# Fitting a nanobody to an eCIS core domain-containing protein

The surface this nanobody covers is a patchwork of helices, loops and a short strand, with hydrophobic side chains lying among charged ones. It belongs to an eCIS core domain-containing protein from Chitinophagaceae. Every structure and effect described here is computed, and none comes from measurement.

Target sequence: MEKIKVRIHEKSLLALLAAKRLKVPAVAMVIGDTIHLHGVSKEIFLADAAWVRHEVCHVRQYRQWGLWAFLYHYFREYLRNGYVNNSFEVAARAAESDPAMLEGVEIH

Starting nanobody: EVQLVESGGGLVQPGRSLTLSCAASGFAFSSYIMGWYRQAPGKQRELVAAIFNKATDYADSVKGRFTISRDNAKNSIYLQMNSLRPEDTALYYCAAWHHSDFLVYWGQGTQVTVSS

Computed backbone of the complex, before any changes:
Amino acid sequence: MEKIKVRIHEKSLLALLAAKRLKVPAVAMVIGDTIHLHGVSKEIFLADAAWVRHEVCHVRQYRQWGLWAFLYHYFREYLRNGYVNNSFEVAARAAESDPAMLEGVEIH
Amino acid sequence: EVQLVESGGGLVQPGRSLTLSCAASGFAFSSYIMGWYRQAPGKQRELVAAIFNKATDYADSVKGRFTISRDNAKNSIYLQMNSLRPEDTALYYCAAWHHSDFLVYWGQGTQVTVSS
Repeated sequence: MEKIKVRIHEKSLLALLAAKRLKVPAVAMVIGDTIHLHGVSKEIFLADAAWVRHEVCHVRQYRQWGLWAFLYHYFREYLRNGYVNNSFEVAARAAESDPAMLEGVEIH
Repeated sequence: EVQLVESGGGLVQPGRSLTLSCAASGFAFSSYIMGWYRQAPGKQRELVAAIFNKATDYADSVKGRFTISRDNAKNSIYLQMNSLRPEDTALYYCAAWHHSDFLVYWGQGTQVTVSS
């Protein structure tokens, strides 16, 4: 049975730049199979199960669409509906309460 | 209405201890990441310690000297500061955030001054 392998990149430069642009002290940002963190440790992130499910949902979306297609459709949804009503973000928020989200997932 | 109220700051001699408290209201306390930040004159605000559930993280400059703790029944976090140094002098802020928010809630700050 194939497992979804997810990586965590602490103190990520990409996440730092995102945090500065958003003017927030901490961020998690998914690119492909990697969750990039800034301003929050891996230990704190992993303790927040809802947050973990949220970001893993984005990993699954990347796997479903492919990197560039997902980014294109995400951006299109953002422009049409804003962040809150972006269908990919709606799905990720719904994933926060789904214990099955992490089934078949290995977090490294 | 979200409120974060810090207390426990003051003037202390180097090597002594202080305990900071932060009482929180207006949100689902147990679902938020809580932390202490500090800002010294002329410097940027920096993370001192963060806590979610039982997981903690500390700035390198305070590891082994400071301990963050959380009491969900009292909707409060604490910062036990031991072996205080003059470079710990700063305005200390309580902060709370949830991963779904792009907004961090801040307290008013409590001054800690470490001086002979």

Residues are numbered sequentially along each chain, without an antibody numbering scheme. The nanobody's binding loops are CDR1, CDR2 and CDR3. Each variant makes one change to the incumbent, the best design so far, and is compared with it.

## 1. W97F

What happens when the binder's Trp97, in CDR3, shrinks to phenylalanine?

Prediction: The variant ranks higher and becomes the incumbent. Tryptophan rests against target Ala26, whereas phenylalanine meets target Trp51, suggesting that the smaller ring fits better beside that aromatic side chain. Binder His99 also gains contact with target His54 and loses its hydrogen bond to target Asp48.

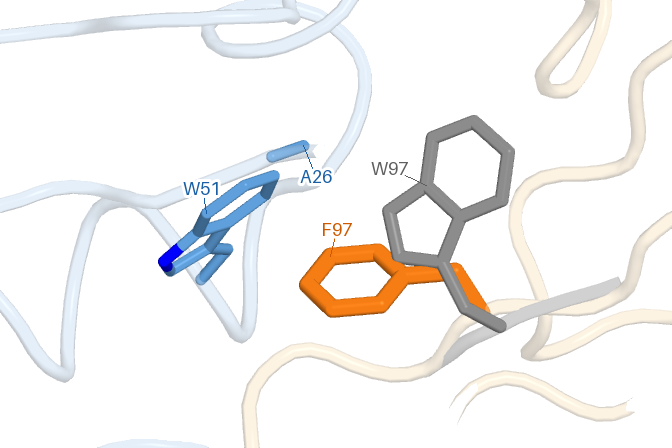
W97F is shown with the old side chain in gray, the new one in orange, and target Ala26 and Trp51 in blue. These views use one predicted model apiece and draw its polar contacts as dashes; only those that persist from model to model count as bonds in the text.

## 2. N53Y

How does tyrosine fare in place of the binder's Asn53, in CDR2?

Prediction: Predicted affinity decreases, so Asn53 stays. Asparagine only grazes target Ala47, and tyrosine finds no lasting partner, apparently adding bulk to no benefit. Binder His99 also loses contact with target His54.

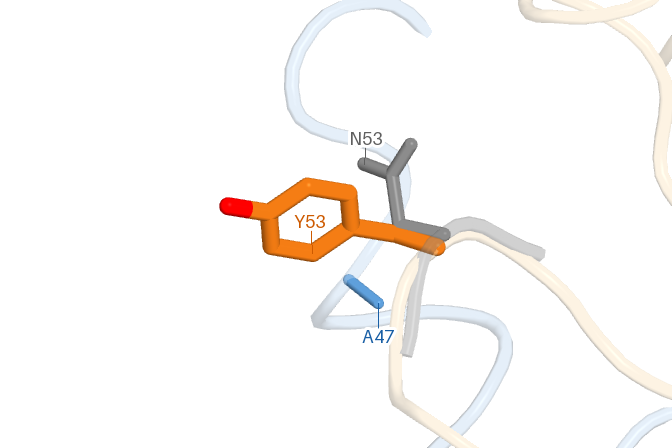
N53Y is shown beside target Ala47.

## 3. F102Y

What follows from adding a hydroxyl to the binder's Phe102, in CDR3?

Prediction: The calculation favors the change, and Tyr102 joins the incumbent. Phenylalanine lies against target Leu22 and Tyr83. Tyrosine instead meets target Val24, Ala26 and Val27 and hydrogen-bonds to the backbone of target Ala28. That bond plausibly anchors the ring along this hydrophobic stretch.

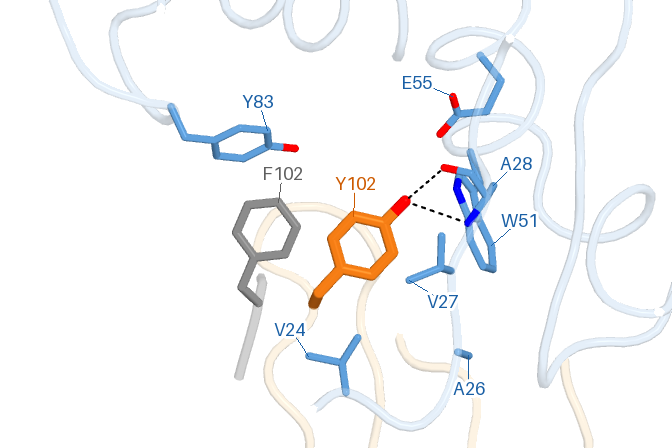
F102Y is shown with target Val24, Ala26, Val27, Ala28 and Tyr83.

## 4. S100Y

Does it matter if the binder's Ser100, in CDR3, becomes tyrosine?

Prediction: The ranking is essentially unchanged, and Ser100 remains. Serine has no stable partner, while tyrosine reaches target Val84 and Arg93. However, binder His99 loses target Ala50, and binder Tyr102 trades target Ala26 for Trp51, so gains and losses may cancel.

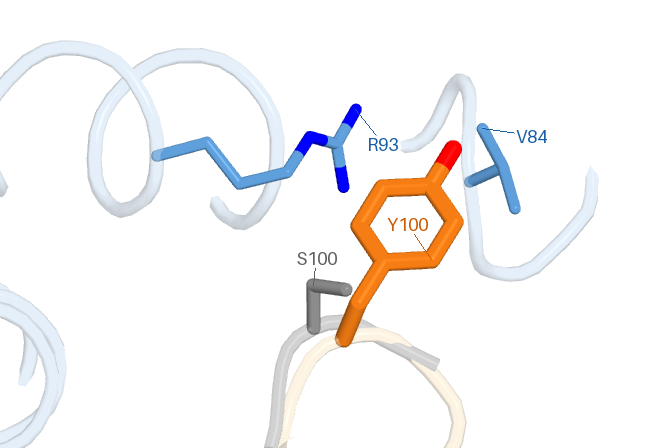
S100Y is shown with target Val84 and Arg93.

## 5. F52S

What is the effect of serine in place of the binder's Phe52, in CDR2?

Prediction: Predicted affinity decreases sharply, and Phe52 is kept. Its ring covers target Ile44, Ala47 and Asp48, a span that small, polar serine is unlikely to fill. The variant cannot be placed reliably on the target, so its own contacts are unknown.

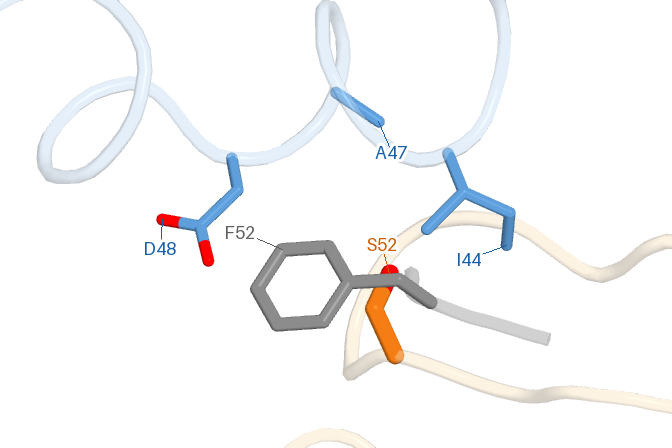
F52S is shown with target Ile44, Ala47 and Asp48.

## 6. F97Y

How does the design respond to a hydroxyl on the binder's Phe97?

Prediction: The variant ranks lower and is set aside. Tyrosine keeps the contacts with target Ala26 and Trp51 and adds a hydrogen bond to the Ala26 backbone, but binder Tyr102 loses its contact with that alanine. The new bond may not repay this disturbance and the cost of stripping water from the hydroxyl.

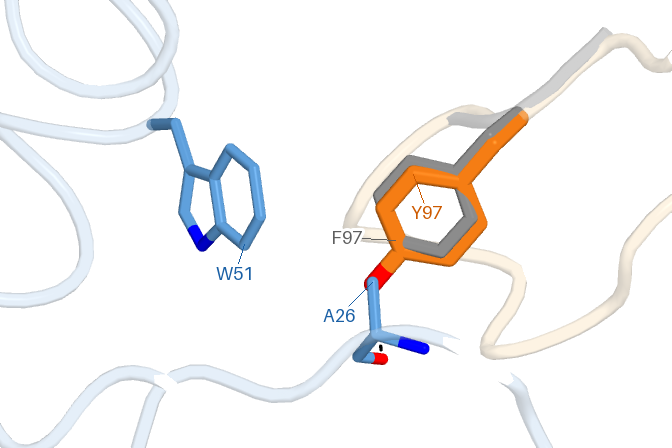
F97Y is shown with target Ala26 and Trp51.

## 7. Y102L

What if leucine replaces the binder's Tyr102?

Prediction: The predicted effect is negative, so tyrosine stays. Leucine merely brushes target Val24, giving up target Ala26, Val27 and the bond to Ala28. Binder Phe97 loses target Ala26 too. Hydrophobic character alone seems insufficient here.

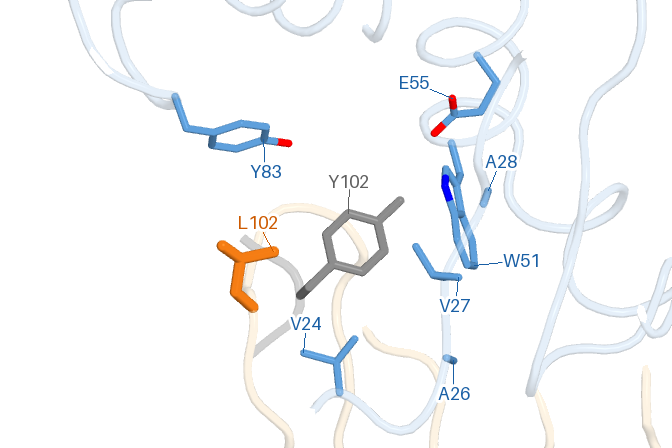
Y102L is shown with target Val24, Ala26, Val27 and Ala28.

## 8. F97M

How does flexible methionine compare with the binder's Phe97?

Prediction: Methionine is disfavored by the calculation, and the incumbent stands. Both side chains touch target Ala26 and Trp51. Binder His99 gains a hydrogen bond to target Asp48 and binder Ser100 reaches target Arg93, but binder Tyr102 loses target Ala26. A rigid ring may suit this space better than a flexible chain.

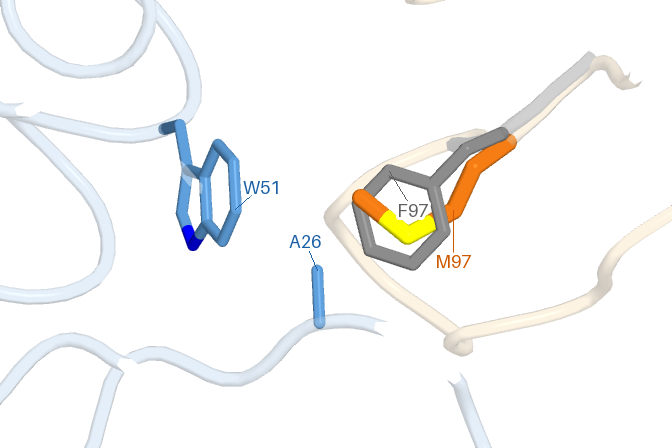
F97M is shown with target Ala26 and Trp51.

## 9. H99Y

What comes of exchanging the binder's His99, in CDR3, for tyrosine?

Prediction: Predicted affinity decreases, and His99 is retained. Both residues contact target Ala50, Trp51 and Glu96 and hydrogen-bond to that glutamate, while tyrosine also touches target His54. The contacts do not explain the decline.

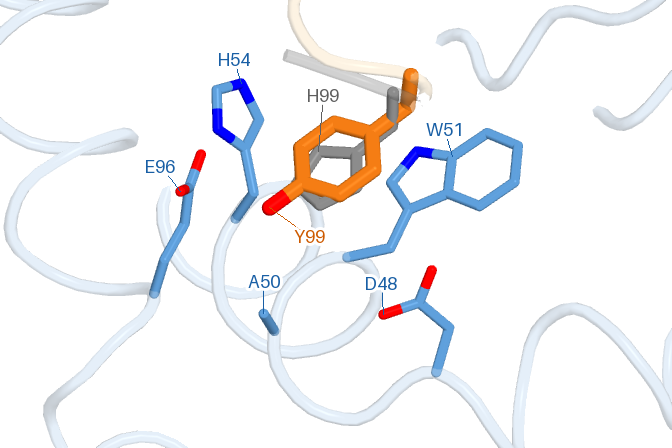
H99Y is shown with target Ala50, Trp51, His54 and Glu96.

## 10. Y102S

Serine also carries a hydroxyl, so how does it compare with the binder's Tyr102?

Prediction: It ranks lower and is not adopted. Only a glancing contact with target Val24 remains. Serine is probably too short to cover the hydrophobic stretch or bring its hydroxyl to the backbone of target Ala28.

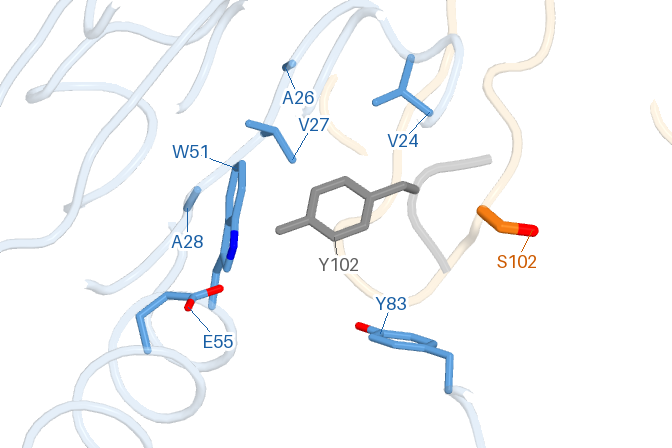
Y102S is shown with target Val24, Ala26, Val27 and Ala28.

## 11. F52H

What happens with a histidine ring in place of the binder's Phe52?

Prediction: The calculation disfavors it, leaving Phe52 in place. Histidine keeps the contacts with target Ile44, Ala47 and Asp48. Binder Asn53 gains a hydrogen bond to the backbone of target Ala47, while binder Tyr102 loses target Ala26. The smaller, more polar ring likely matches the isoleucine and alanine less well.

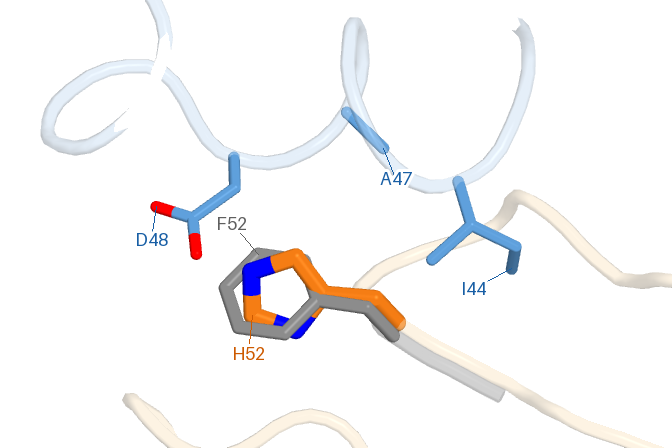
F52H is shown with target Ile44, Ala47 and Asp48.

## 12. I33Y

What does tyrosine do in place of the binder's Ile33, in CDR1?

Prediction: The predicted effect is strongly negative, and Ile33 stays. Isoleucine bridges target Ile44 and Trp51. Tyrosine keeps the former but loses the latter, reaching target Val40 and hydrogen-bonding to the backbone of target Gly39. Binder Asp57 and Val104 gain target Ile44 and Val24 respectively, while binder Tyr102 loses target Ala26. The compact bridge appears to be worth more than the added contacts.

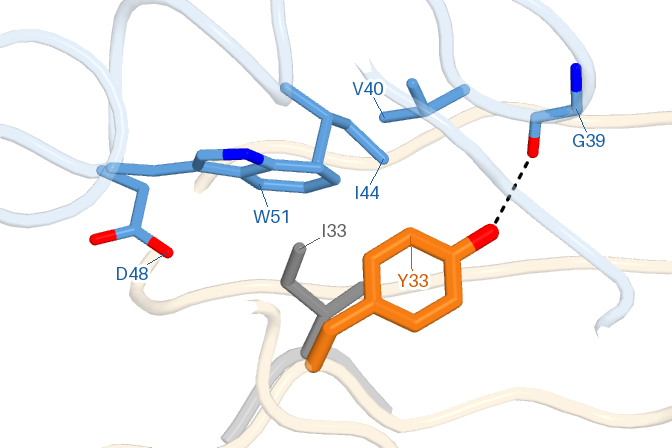
I33Y is shown with target Gly39, Val40, Ile44 and Trp51.

## 13. Y102M

Where does methionine rank against the binder's Tyr102?

Prediction: It ranks lower, so the incumbent holds. Methionine leans on target Leu22 instead of Val24, Ala26 and Val27. It also lacks the bond to target Ala28, which probably contributes to the drop.

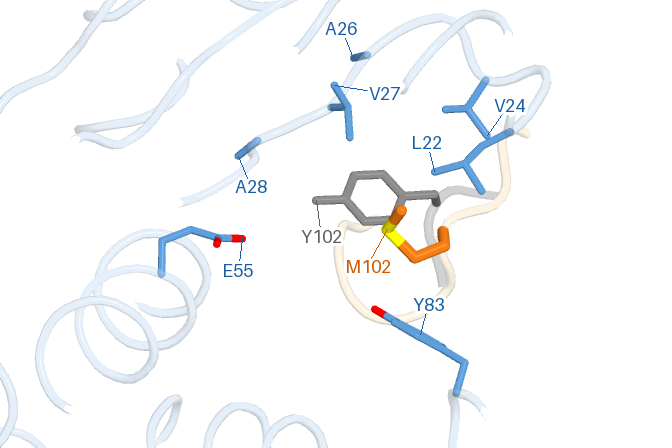
Y102M is shown with target Leu22, Val24, Ala26, Val27 and Ala28.

## 14. S100P

What if proline stiffens CDR3 at the binder's Ser100?

Prediction: Predicted affinity decreases, and serine is kept. Where serine has no steady partner, proline skims target Tyr83 and Glu96. Binder His99 loses both its packing and its hydrogen bond with that glutamate, and binder Tyr102 loses target Ala26. Proline's constrained backbone may pull these neighbors out of position.

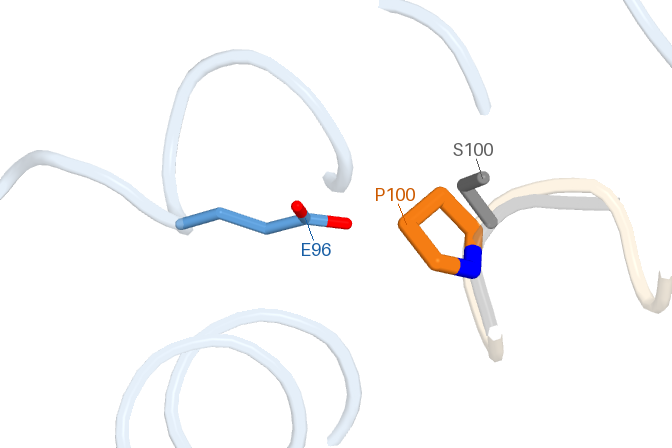
S100P is shown beside target Glu96.

## 15. A55N

How does asparagine fare in place of the binder's Ala55, in CDR2?

Prediction: The variant ranks far lower and is dropped. Alanine sits against target Ile44, whereas asparagine meets target Ala47 instead, and binder Tyr102 loses target Ala26. A larger, polar group may fit poorly beside the isoleucine.

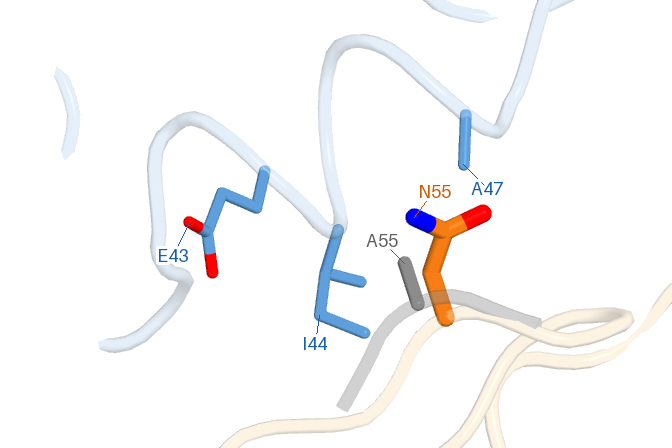
A55N is shown with target Glu43, Ile44 and Ala47.

## 16. Y102W

What results from enlarging the binder's Tyr102 to tryptophan?

Prediction: The predicted effect is negative, and Tyr102 remains. Tryptophan lies against target Leu22 and Tyr83 and hydrogen-bonds to the latter. This arrangement seems a poor exchange for tyrosine's packing and its bond to the backbone of target Ala28.

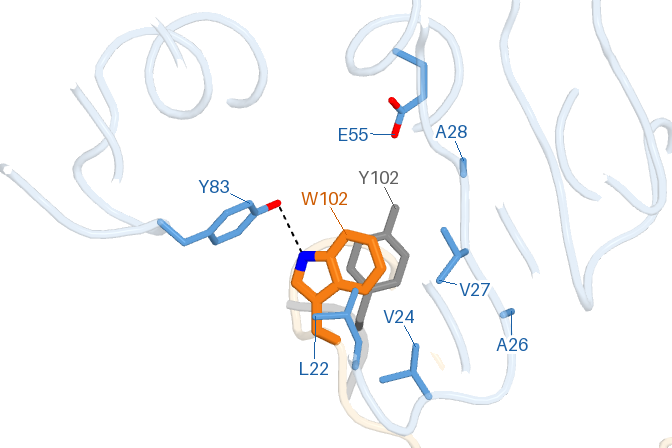
Y102W is shown with target Leu22, Val24, Ala26, Val27, Ala28 and Tyr83.

## 17. L103E

What happens when the binder's Leu103, in CDR3, becomes glutamate?

Prediction: Predicted affinity increases, and the variant becomes the incumbent. Neither residue touches the target consistently, so contacts offer no explanation. Glutamate may simply suit a water-facing position better.

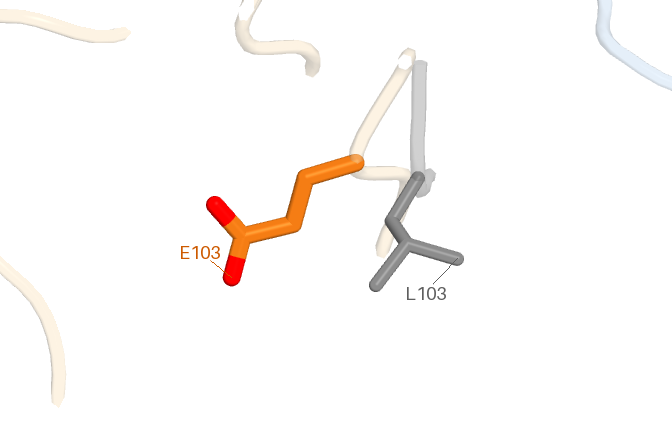
L103E is shown with no target residue near enough to draw.

## What this target wants from a binder

The best design carries W97F+F102Y+L103E. It ranks far higher than the start, and its interface is predicted with confidence.

Final nanobody: EVQLVESGGGLVQPGRSLTLSCAASGFAFSSYIMGWYRQAPGKQRELVAAIFNKATDYADSVKGRFTISRDNAKNSIYLQMNSLRPEDTALYYCAAFHHSDYEVYWGQGTQVTVSS

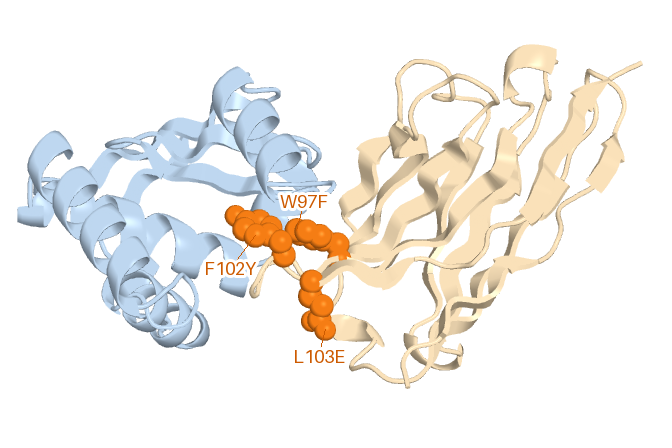
The final complex is shown with the target in pale blue, the binder in pale orange and the side chains of W97F+F102Y+L103E as orange spheres.

In CDR3, the predictions favor three particular rings. Binder Phe97 fits against target Ala26 and Trp51, outranking tryptophan, tyrosine and methionine. Binder His99 touches target Ala50 and Trp51 and hydrogen-bonds to target Glu96. Binder Tyr102 covers target Leu22, Val24, Ala26 and Val27 while bonding to the Ala28 backbone, a combination that no alternative tried reproduces. Beside it, at binder position 103, glutamate is preferred to leucine.

Around target Ile44, the predictions favor nonpolar binder residues of specific sizes: branched Ile33, aromatic Phe52 and small Ala55. The largest predicted losses come from more polar replacements at these positions. Binder Tyr37, Val104 and Trp106 meet target Pro25, and binder Asp57 meets target Ser41, but no variant tests their importance.

The calculations argue against proline at binder position 100, tyrosine at 53 or 99, and trading a good nonpolar fit for extra contacts. Several variants gain a hydrogen bond and still rank lower, so each new interaction has to be weighed against what it displaces.